# Mutating a minibinder against a Hyphomicrobiales cupin protein

The target is a cupin domain-containing protein from Hyphomicrobiales.

Target sequence: MPANCTRVVDSAVGCPEIPIIVGSGNARVVMWPGNNAQFRTFQIITLTAGARTIRLHHGSDAVYYVMSGAGSIVDLVSSEVFPLAEGAMVHIDAGDAYEFRAGDHQDFKILGGPCPADESLYADLAFPEGQ

Starting binder sequence: DEMEREAERFKESMDGEVLESELERFRDEDGNEVVRVRIRMRFREVDESKLIRIVSFMMLMLYLMRQAGYSGIFLRLQKDGNTVLIVIQAVRRH

Predicted structure:
């Protein structure tokens, strides 16, 4: 079977949330070690206007795609702010710290995560039996 | 090669028409090894599920490139209506 990229996971229902949002929104884990995704992991991060993520950093690279809306990513080492709009791709090198911020007047929806998994993201989640 | 196999598997698993598909390995002017995957596909519809599958494939390629010692990763996903261009490129010092 091709890697779990070909398995259907209903991203709209049943995905657990991880506590990485400051303000309004959520981060739902779609592919993660809890459903046997060890190297291609990602969340759907939804930030309402004015919200942001916490500081994020991983021992692995991370990749994100802006599904809708607009916002920014902040390089937390340099404090540089890069605007992001629908269709943007983001690659973060392993070890770099970052955060996403929604713009003032619109929601910001992002798909992505570390590859391979950053187990620390899932500290509050229970793994399904058989793990 | 695993990158080639996974790129073929991705194209076969998707319900779209492949318009362009290249996996190239070459040396640049400085002797660095470059690997580039470039795929253009047309779909009936590009919905959230399709985007998840495309980004998941791009993550796999990035991982494989990192495992092979490549760096300088470049990623592009360009959507124009129902046509998607996917580019993953990296370099490895000679």
């Amino acid at each position: 079977m091709p890697a779990n990229c070909t398995r259907v996971v209903d991203s709209a229902v049943g995905c657990p949330e991880i506590p990485i949002i400051v303000g309004s929104g959520n981060a739902r884990v779609v592919m993660w070690p809890g459903n046997n995704a060890q190297f291609r992991t990602f969340q759907i991060i939804t930030l309402t206007a004015g919200a942001r993520t916490i500081r994020l950093h991983h021992g692995s690279d991370a990749v994100y795609y802006v599904m809708s809306g607009a916002g920014s990513i902040v390089d937390l080492v340099s404090s540089e702010v890069f605007p992001l709009a629908e269709g943007a791709m983001v690659h973060i090198d392993a070890g770099d710290a970052y955060e996403f911020r929604a713009g003032d007047h619109q929601d910001f929806k992002i798909l992505g995560g570390p590859c391979p998994a950053d187990e620390s993201l899932y500290a509050d989640l229970a793994f399904p039996e058989g793990q | 090669d695993e990158m080639e196999r996974e790129a073929e598997r991705f194209k076969e698993s998707m319900d779209g028409e492949v318009l362009e598909s290249e996996l190239e390995r070459f040396r640049d002017e400085d002797g660095n090894e470059v690997v580039r995957v470039r795929i253009r596909m047309r779909f009936r519809e590009v919905d959230e599920s399709k985007l998840i599958r495309i980004v998941s494939f791009m993550m796999l390629m990035l991982y494989l490139m990192r495992q092979a010692g490549y760096s300088g990763i470049f990623l592009r996903l360009q959507k124009d209506g129902n046509t998607v261009l996917i580019v993953i490129q990296a370099v490895r010092r000679h």

Every structure and binding effect here is computed, a presumably sensible estimate rather than a measurement.

## The second helix

The first mutant carries p.Leu60Phe, in the binder's second helix, where the leucine rests against Phe39 and Arg40 of the target. Predicted binding is essentially unchanged, and the starting design remains the running best. The phenylalanine meets the same residues, so the larger ring seems to offer nothing that leucine does not already supply.

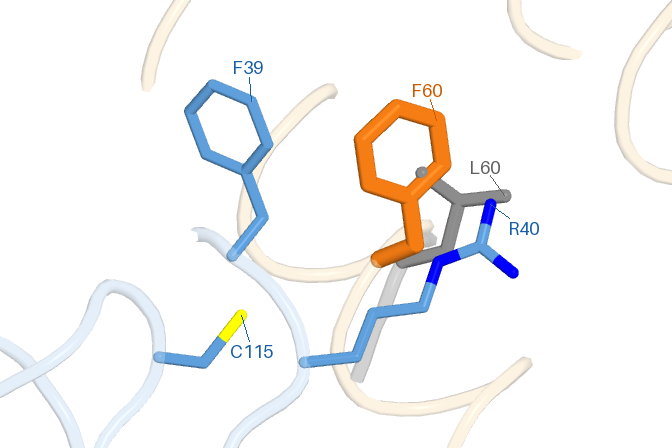
The p.Leu60Phe site, with the old side chain in gray, the new one in orange, and target residues Phe39, Arg40 and Cys115 in blue. Dashes in these pictures mark polar contacts in a single prediction; some don't hold up in repeat predictions, and the text doesn't count them.

Next door, p.Met59Gln replaces a methionine that lies among the target's Arg40, Thr41, Phe42, Val63, Gly112, Gly113 and Cys115. The modelled interaction gets much stronger, and this mutant becomes the running best, so Gln59 is carried forward. The glutamine still touches Val63 and Cys115, but now forms hydrogen bonds to the target backbone at Thr41 and Gly113. Further along the helix, binder Leu51 picks up target Met67. The likely explanation is that this pocket exposes backbone polar groups, which methionine merely covers and which an amide of similar reach can satisfy.

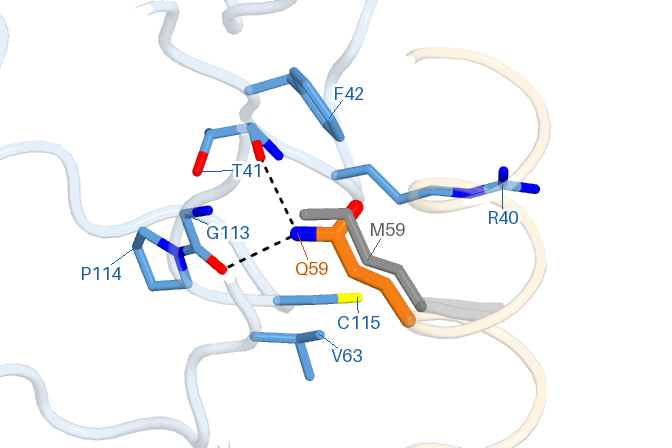
The p.Met59Gln site, with target residues including Thr41, Val63, Gly113 and Cys115.

Near the start of the same helix, p.Glu48Asn alters a glutamate that leans on target Met67 and makes a salt bridge with target Lys109. The predicted effect is strongly negative. Asparagine keeps the Met67 contact, but the salt bridge is gone. Nearby, binder Leu51 loses target Met67 and binder Val55 loses target Tyr65, while binder Ile52 gains target Leu111. A long, negatively charged side chain probably helps to hold this end of the helix in place, which a shorter, neutral one cannot do.

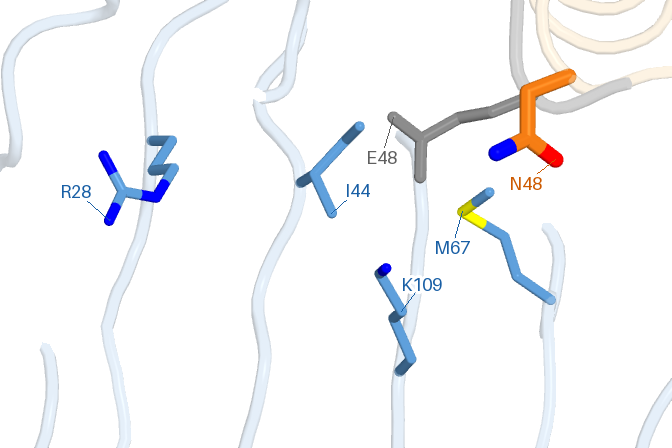
The p.Glu48Asn mutation beside target Arg28, Ile44, Met67 and Lys109.

## The supporting fold and the helical face

The mutation p.Gln89Glu falls in the binder's fourth strand, at a residue with no consistent contact with the target. This mutant is far inferior by the score. It cannot be placed on the target with confidence, so there are no new contacts to explain the result. The added charge might disturb the binder's own sheet, but that is only a guess.

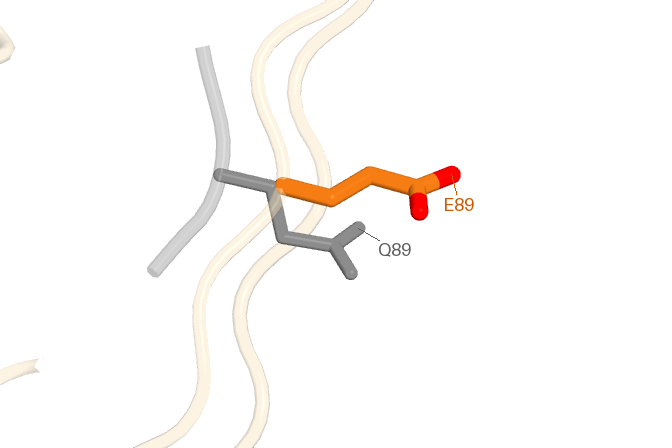
The p.Gln89Glu site, with no target residue near enough to be shown.

In a binder loop, p.Gly16Ser gives a side chain to a glycine that has no lasting partner on the target. The predicted effect is neutral, and the mutation is not kept. Serine does not engage the target either. A contact between binder Ser56 and target Phe42 disappears, apparently at little cost.

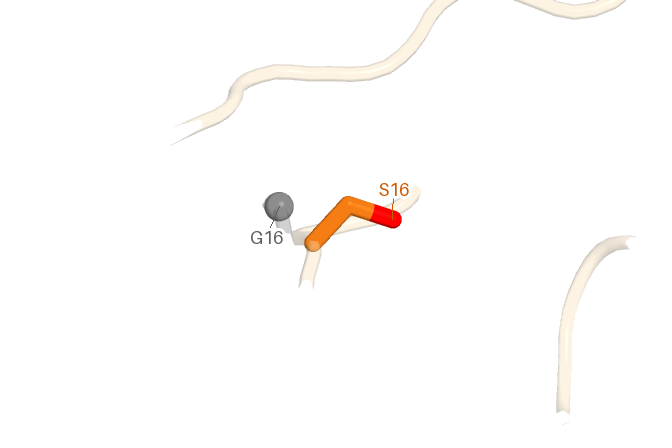
A close view of p.Gly16Ser, with no target residue within drawing range.

Back on the second helix, p.Leu62Phe changes a leucine that sits against the target's Asp61 and His91. Predicted binding is weaker than for the running best. The ring retains those neighbours and also reaches target Val63, but binder Ile73 loses its hold on His91. This looks like crowding, with a bulky aromatic group beside a polar patch getting in the way of another binder residue.

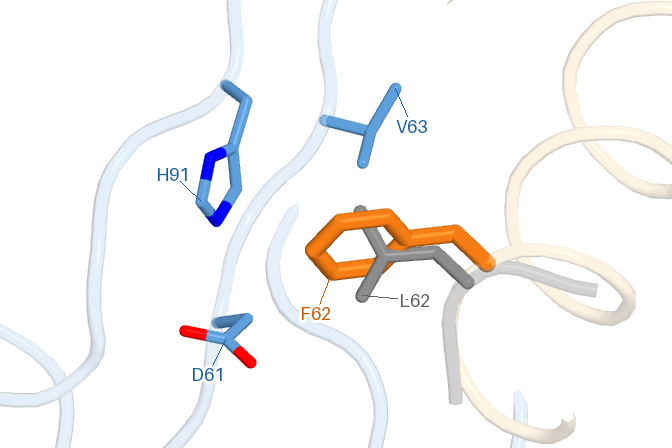
The p.Leu62Phe mutation with target Asp61, Val63 and His91.

Earlier in that helix, p.Ser49Thr adds a methyl group to a serine that makes no regular contact with the target. The modelled interaction stays about the same, so serine is retained. Threonine only grazes target Val9, probably too lightly to matter.

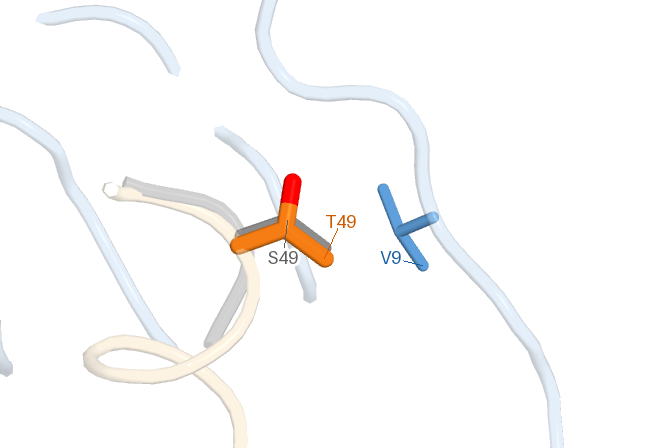
The p.Ser49Thr site next to target Val9.

At the far end of the helix, p.Arg66His replaces an arginine that forms salt bridges with target Asp61 and Asp93. Predicted binding becomes much weaker. Histidine touches Asp61, but the ion pairs vanish, and new contacts from binder Ile52 and Val55 to target Leu111 do not compensate. Histidine is shorter and mostly uncharged at neutral pH, so it presumably lacks both the reach and the charge that suit this acidic patch.

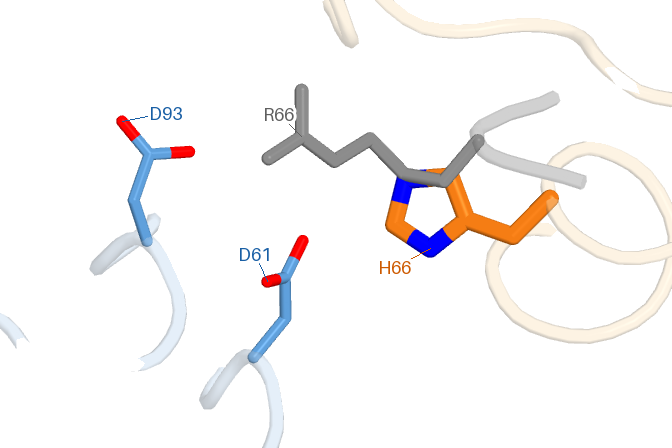
The p.Arg66His mutation with target Asp61 and Asp93.

In the middle of the helix, p.Val55Leu lengthens a side chain that nestles against the target's Phe42 and Tyr65. By the score, the result is far inferior to the running best. Leucine keeps those aromatic partners and adds target Leu111, as does binder Ile52, while binder Leu51 comes away from target Met67. The space may already be well filled by valine, so that an extra carbon nudges the helix out of its preferred seat.

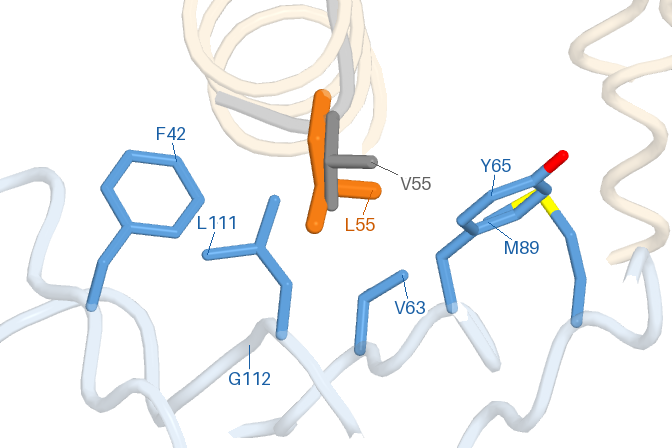
The p.Val55Leu site among target residues including Phe42, Tyr65 and Leu111.

With p.Gln59His, the residue changed is the glutamine that bonds to the backbone of target Thr41 and Gly113 and touches Val63 and Cys115. The modelled interaction gets much weaker. Histidine keeps the bond to Gly113, trades the one to Thr41 for the backbone of Val63, and lies against Val63, Pro114 and Cys115. Elsewhere, binder Glu48 gains target Ile44, and binder Ile52 and Val55 gain target Leu111. Being able to form hydrogen bonds is evidently not enough here. A rigid ring probably fits the pocket less comfortably than an amide on a flexible stem.

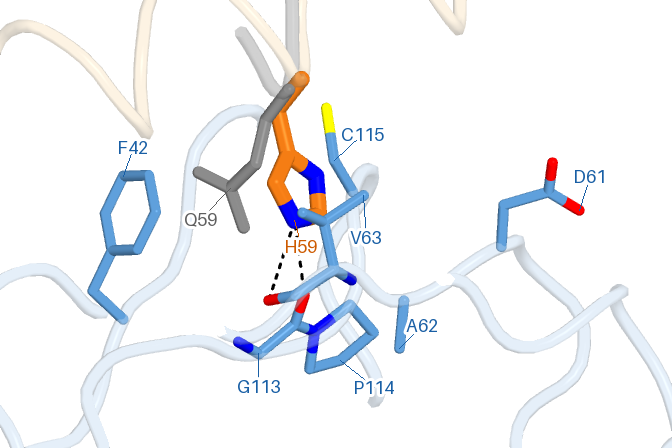
The p.Gln59His site, with target residues including Val63, Gly113, Pro114 and Cys115.

## The loops and the third strand

Close to the binder's C-terminus, p.Arg93His affects a loop arginine with no persistent target contact. Predicted binding hardly moves, and the running best stands. Histidine finds no partner either, and binder Ser56 again loses target Phe42. The same substitution is costly at binder position 66, which suggests that an arginine's value depends on having acidic partners across the interface.

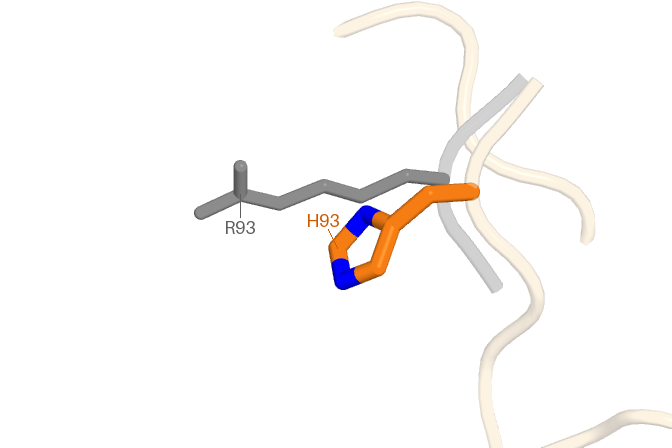
The p.Arg93His site, with no target residue close enough to appear.

In the loop after the second helix, p.Ile73Asn replaces an isoleucine that lies against target His91. The predicted effect is large and negative. Asparagine stays in contact with His91 and even forms a hydrogen bond to it, while binder Leu62 loses target Asp61. A polar group must give up water to make such a bond, and here the exchange may be worth less than nonpolar cover for the histidine ring.

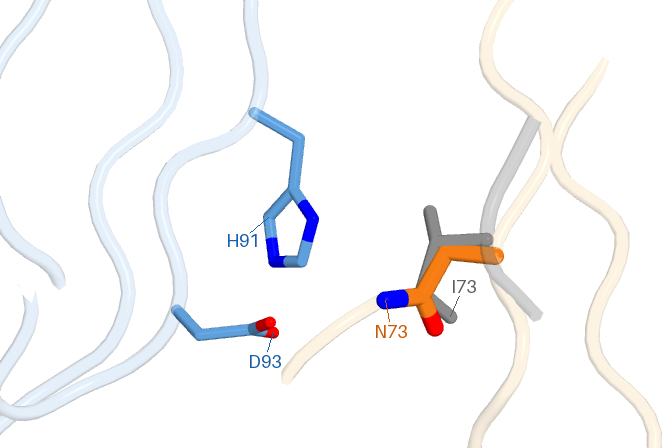
The p.Ile73Asn mutation near target His91 and Asp93.

On the third strand, p.Leu75Phe changes a leucine seated on the target's Val63 and Met89. Predicted binding is far weaker. Phenylalanine keeps these contacts and extends to target His91, which binder Ile73 no longer touches. The helix contacts also rearrange: binder Leu51 loses target Met67, binder Val55 loses target Phe42, and binder Ile52 and Val55 meet target Leu111. The ring is probably too large for the site and alters how the whole binder sits.

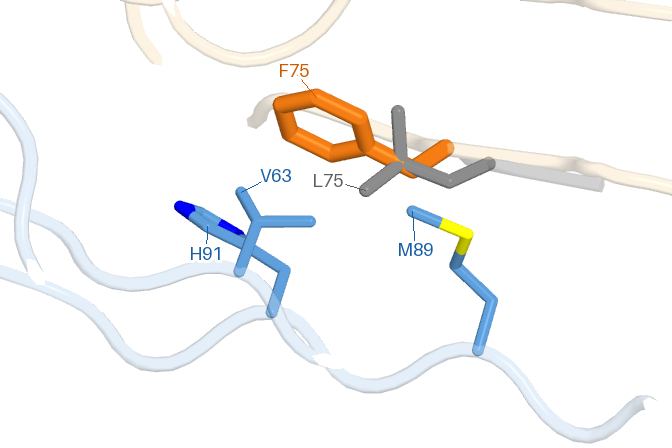
The p.Leu75Phe mutation with target Val63, Met89 and His91.

Further along the strand, p.Leu77Val shortens a leucine that touches target Tyr65 and Met89. This mutant proves greatly inferior by the score. Valine has the same partners, so its own contacts do not explain the drop, but the helix shows the same rearrangement as with p.Leu75Phe. Perhaps the shorter, beta-branched side chain can reach this patch only if the binder shifts.

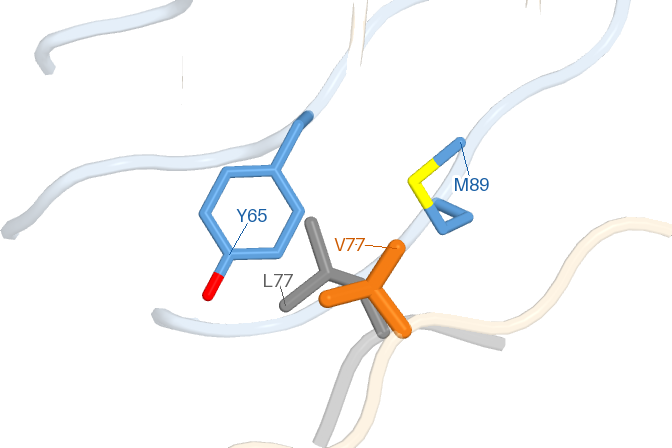
The p.Leu77Val site beside target Tyr65 and Met89.

## The central pocket and its surroundings

The mutation p.Gln59Val puts a small nonpolar residue in place of the glutamine bonded to the target backbone at Thr41 and Gly113. A strongly negative predicted effect follows. Valine touches target Phe39, Arg40, Phe42, Val63 and Cys115, but its side chain cannot form hydrogen bonds. Binder Leu51, Leu62 and Tyr63 lose target Met67, Asp61 and Pro116, respectively, while binder Ile52 and Val55 gain target Leu111. Nonpolar contact appears to be a poor substitute for a well-placed amide in this pocket.

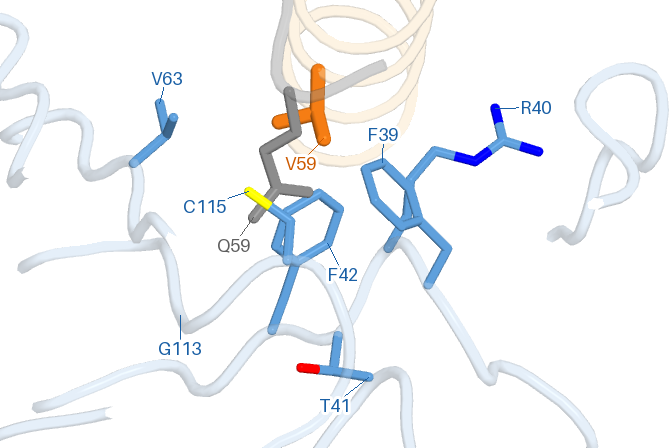
The p.Gln59Val site among target residues including Phe39, Thr41, Phe42, Val63 and Gly113.

Returning to the third strand, p.Leu77Asn swaps the leucine on target Tyr65 and Met89 for a polar residue of similar shape. The modelled interaction gets far weaker. Asparagine remains against the same residues, but binder Val55 and Ser56 lose target Phe42, and Val55 gains target Leu111. Taken with p.Leu77Val, this suggests that the site needs both reach and hydrophobicity, since valine lacks the first and asparagine the second.

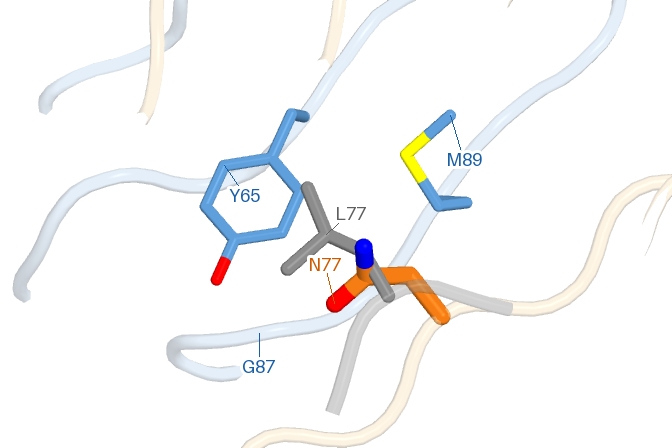
The p.Leu77Asn mutation with target Tyr65, Gly87 and Met89.

In the binder's first helix, p.Lys11Met removes the charge from a lysine that has no stable contact with the target. The mutant is level with the running best by the score and is not carried forward. Methionine establishes no contact either, consistent with a position outside the binding face.

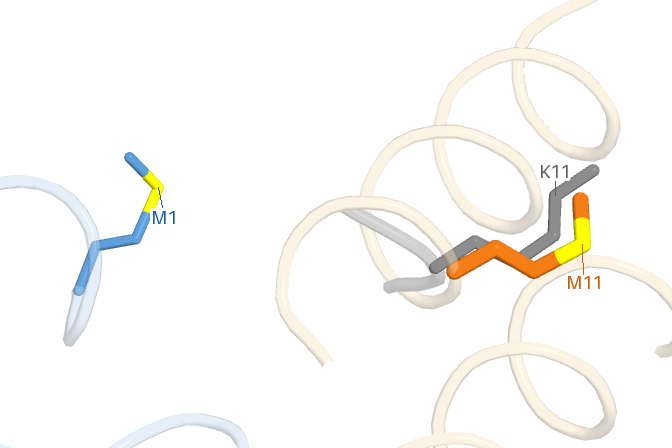
The p.Lys11Met site, shown with target Met1.

On the second helix, p.Leu62Thr places a smaller, more polar residue where leucine meets target Asp61 and His91. Predicted binding is stronger, and this mutant, with Thr62 alongside Gln59, becomes the running best. Threonine leaves those partners and settles against target Val63. Binder Gln59 gains a hydrogen bond to the backbone of target Pro114, and binder Arg66 now lies against Asp61 as well as pairing with its charge. Phenylalanine at position 62 also reaches Val63, so that contact alone is unlikely to be the reason. More plausibly, reduced bulk lets the neighbouring polar residues seat better.

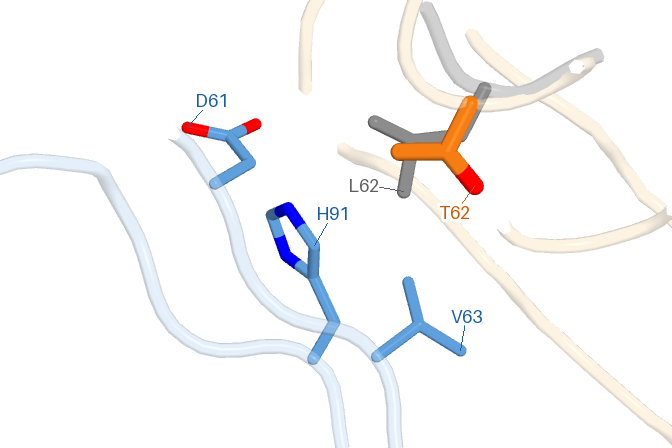
The p.Leu62Thr mutation beside target Asp61, Val63 and His91.

On this new background, p.Ile73Thr changes the loop isoleucine that covers target His91. The predicted effect is negative, so isoleucine stays. Threonine still touches His91, binder Leu75 now does too, and binder Gln59 gains contact with target Phe42 and Val63. However, Gln59 loses its bond to target Pro114, binder Arg66 loses its close packing against target Asp61, and binder Ile52 leaves target Ile44. As with asparagine, a smaller and more polar residue seems to support this edge of the interface less well.

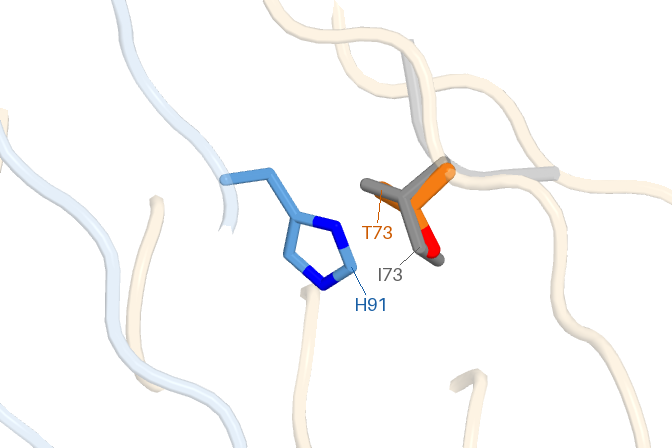
The p.Ile73Thr site next to target His91.

## The whole interface

The best design overall carries p.Met59Gln and p.Leu62Thr. Its predicted binding is much stronger than that of the starting design, and its interface is modelled with confidence.

Final binder sequence: DEMEREAERFKESMDGEVLESELERFRDEDGNEVVRVRIRMRFREVDESKLIRIVSFMQLMTYLMRQAGYSGIFLRLQKDGNTVLIVIQAVRRH

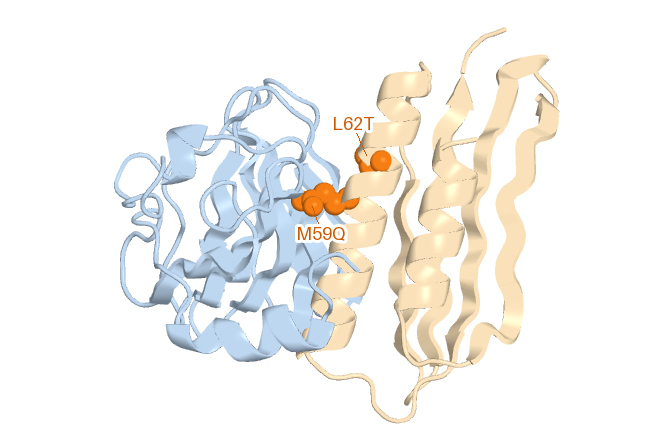
The final complex, with the target in pale blue, the binder in pale orange, and the side chains introduced by p.Met59Gln and p.Leu62Thr as orange spheres.

Against this target, the predictions favor a helix with a polar centre and a charged anchor at each end. Binder position 59 does best with glutamine, whose amide bonds to the target backbone at Thr41, Gly113 and Pro114; methionine, histidine and valine all fall far short. Binder Glu48 pairs with target Lys109, and binder Arg66 with target Asp61 and Asp93, and each appears to need its length and charge. At binder position 62, compact threonine is preferred to leucine, and leucine to phenylalanine.

Around these, the predictions favor aliphatic binder residues of closely matched size: Val55 against target Phe42 and Tyr65, Ile73 against target His91, Leu75 against target Val63 and Met89, and Leu77 against target Tyr65 and Met89. Binder position 60 accepts leucine or phenylalanine, and the mutations tried at binder positions 11, 16, 49 and 93 make little difference.

The predictions disfavor extra bulk at binder positions 55, 62 and 75, smaller or polar residues at 73 and 77, and glutamate at 89, even though that position has no regular target partner. Added contacts are a poor guide on their own, since new ones to target Leu111 repeatedly accompany much weaker predicted binding. The favored side chains are those that fill their own sites while leaving the central glutamine and the salt bridges well seated.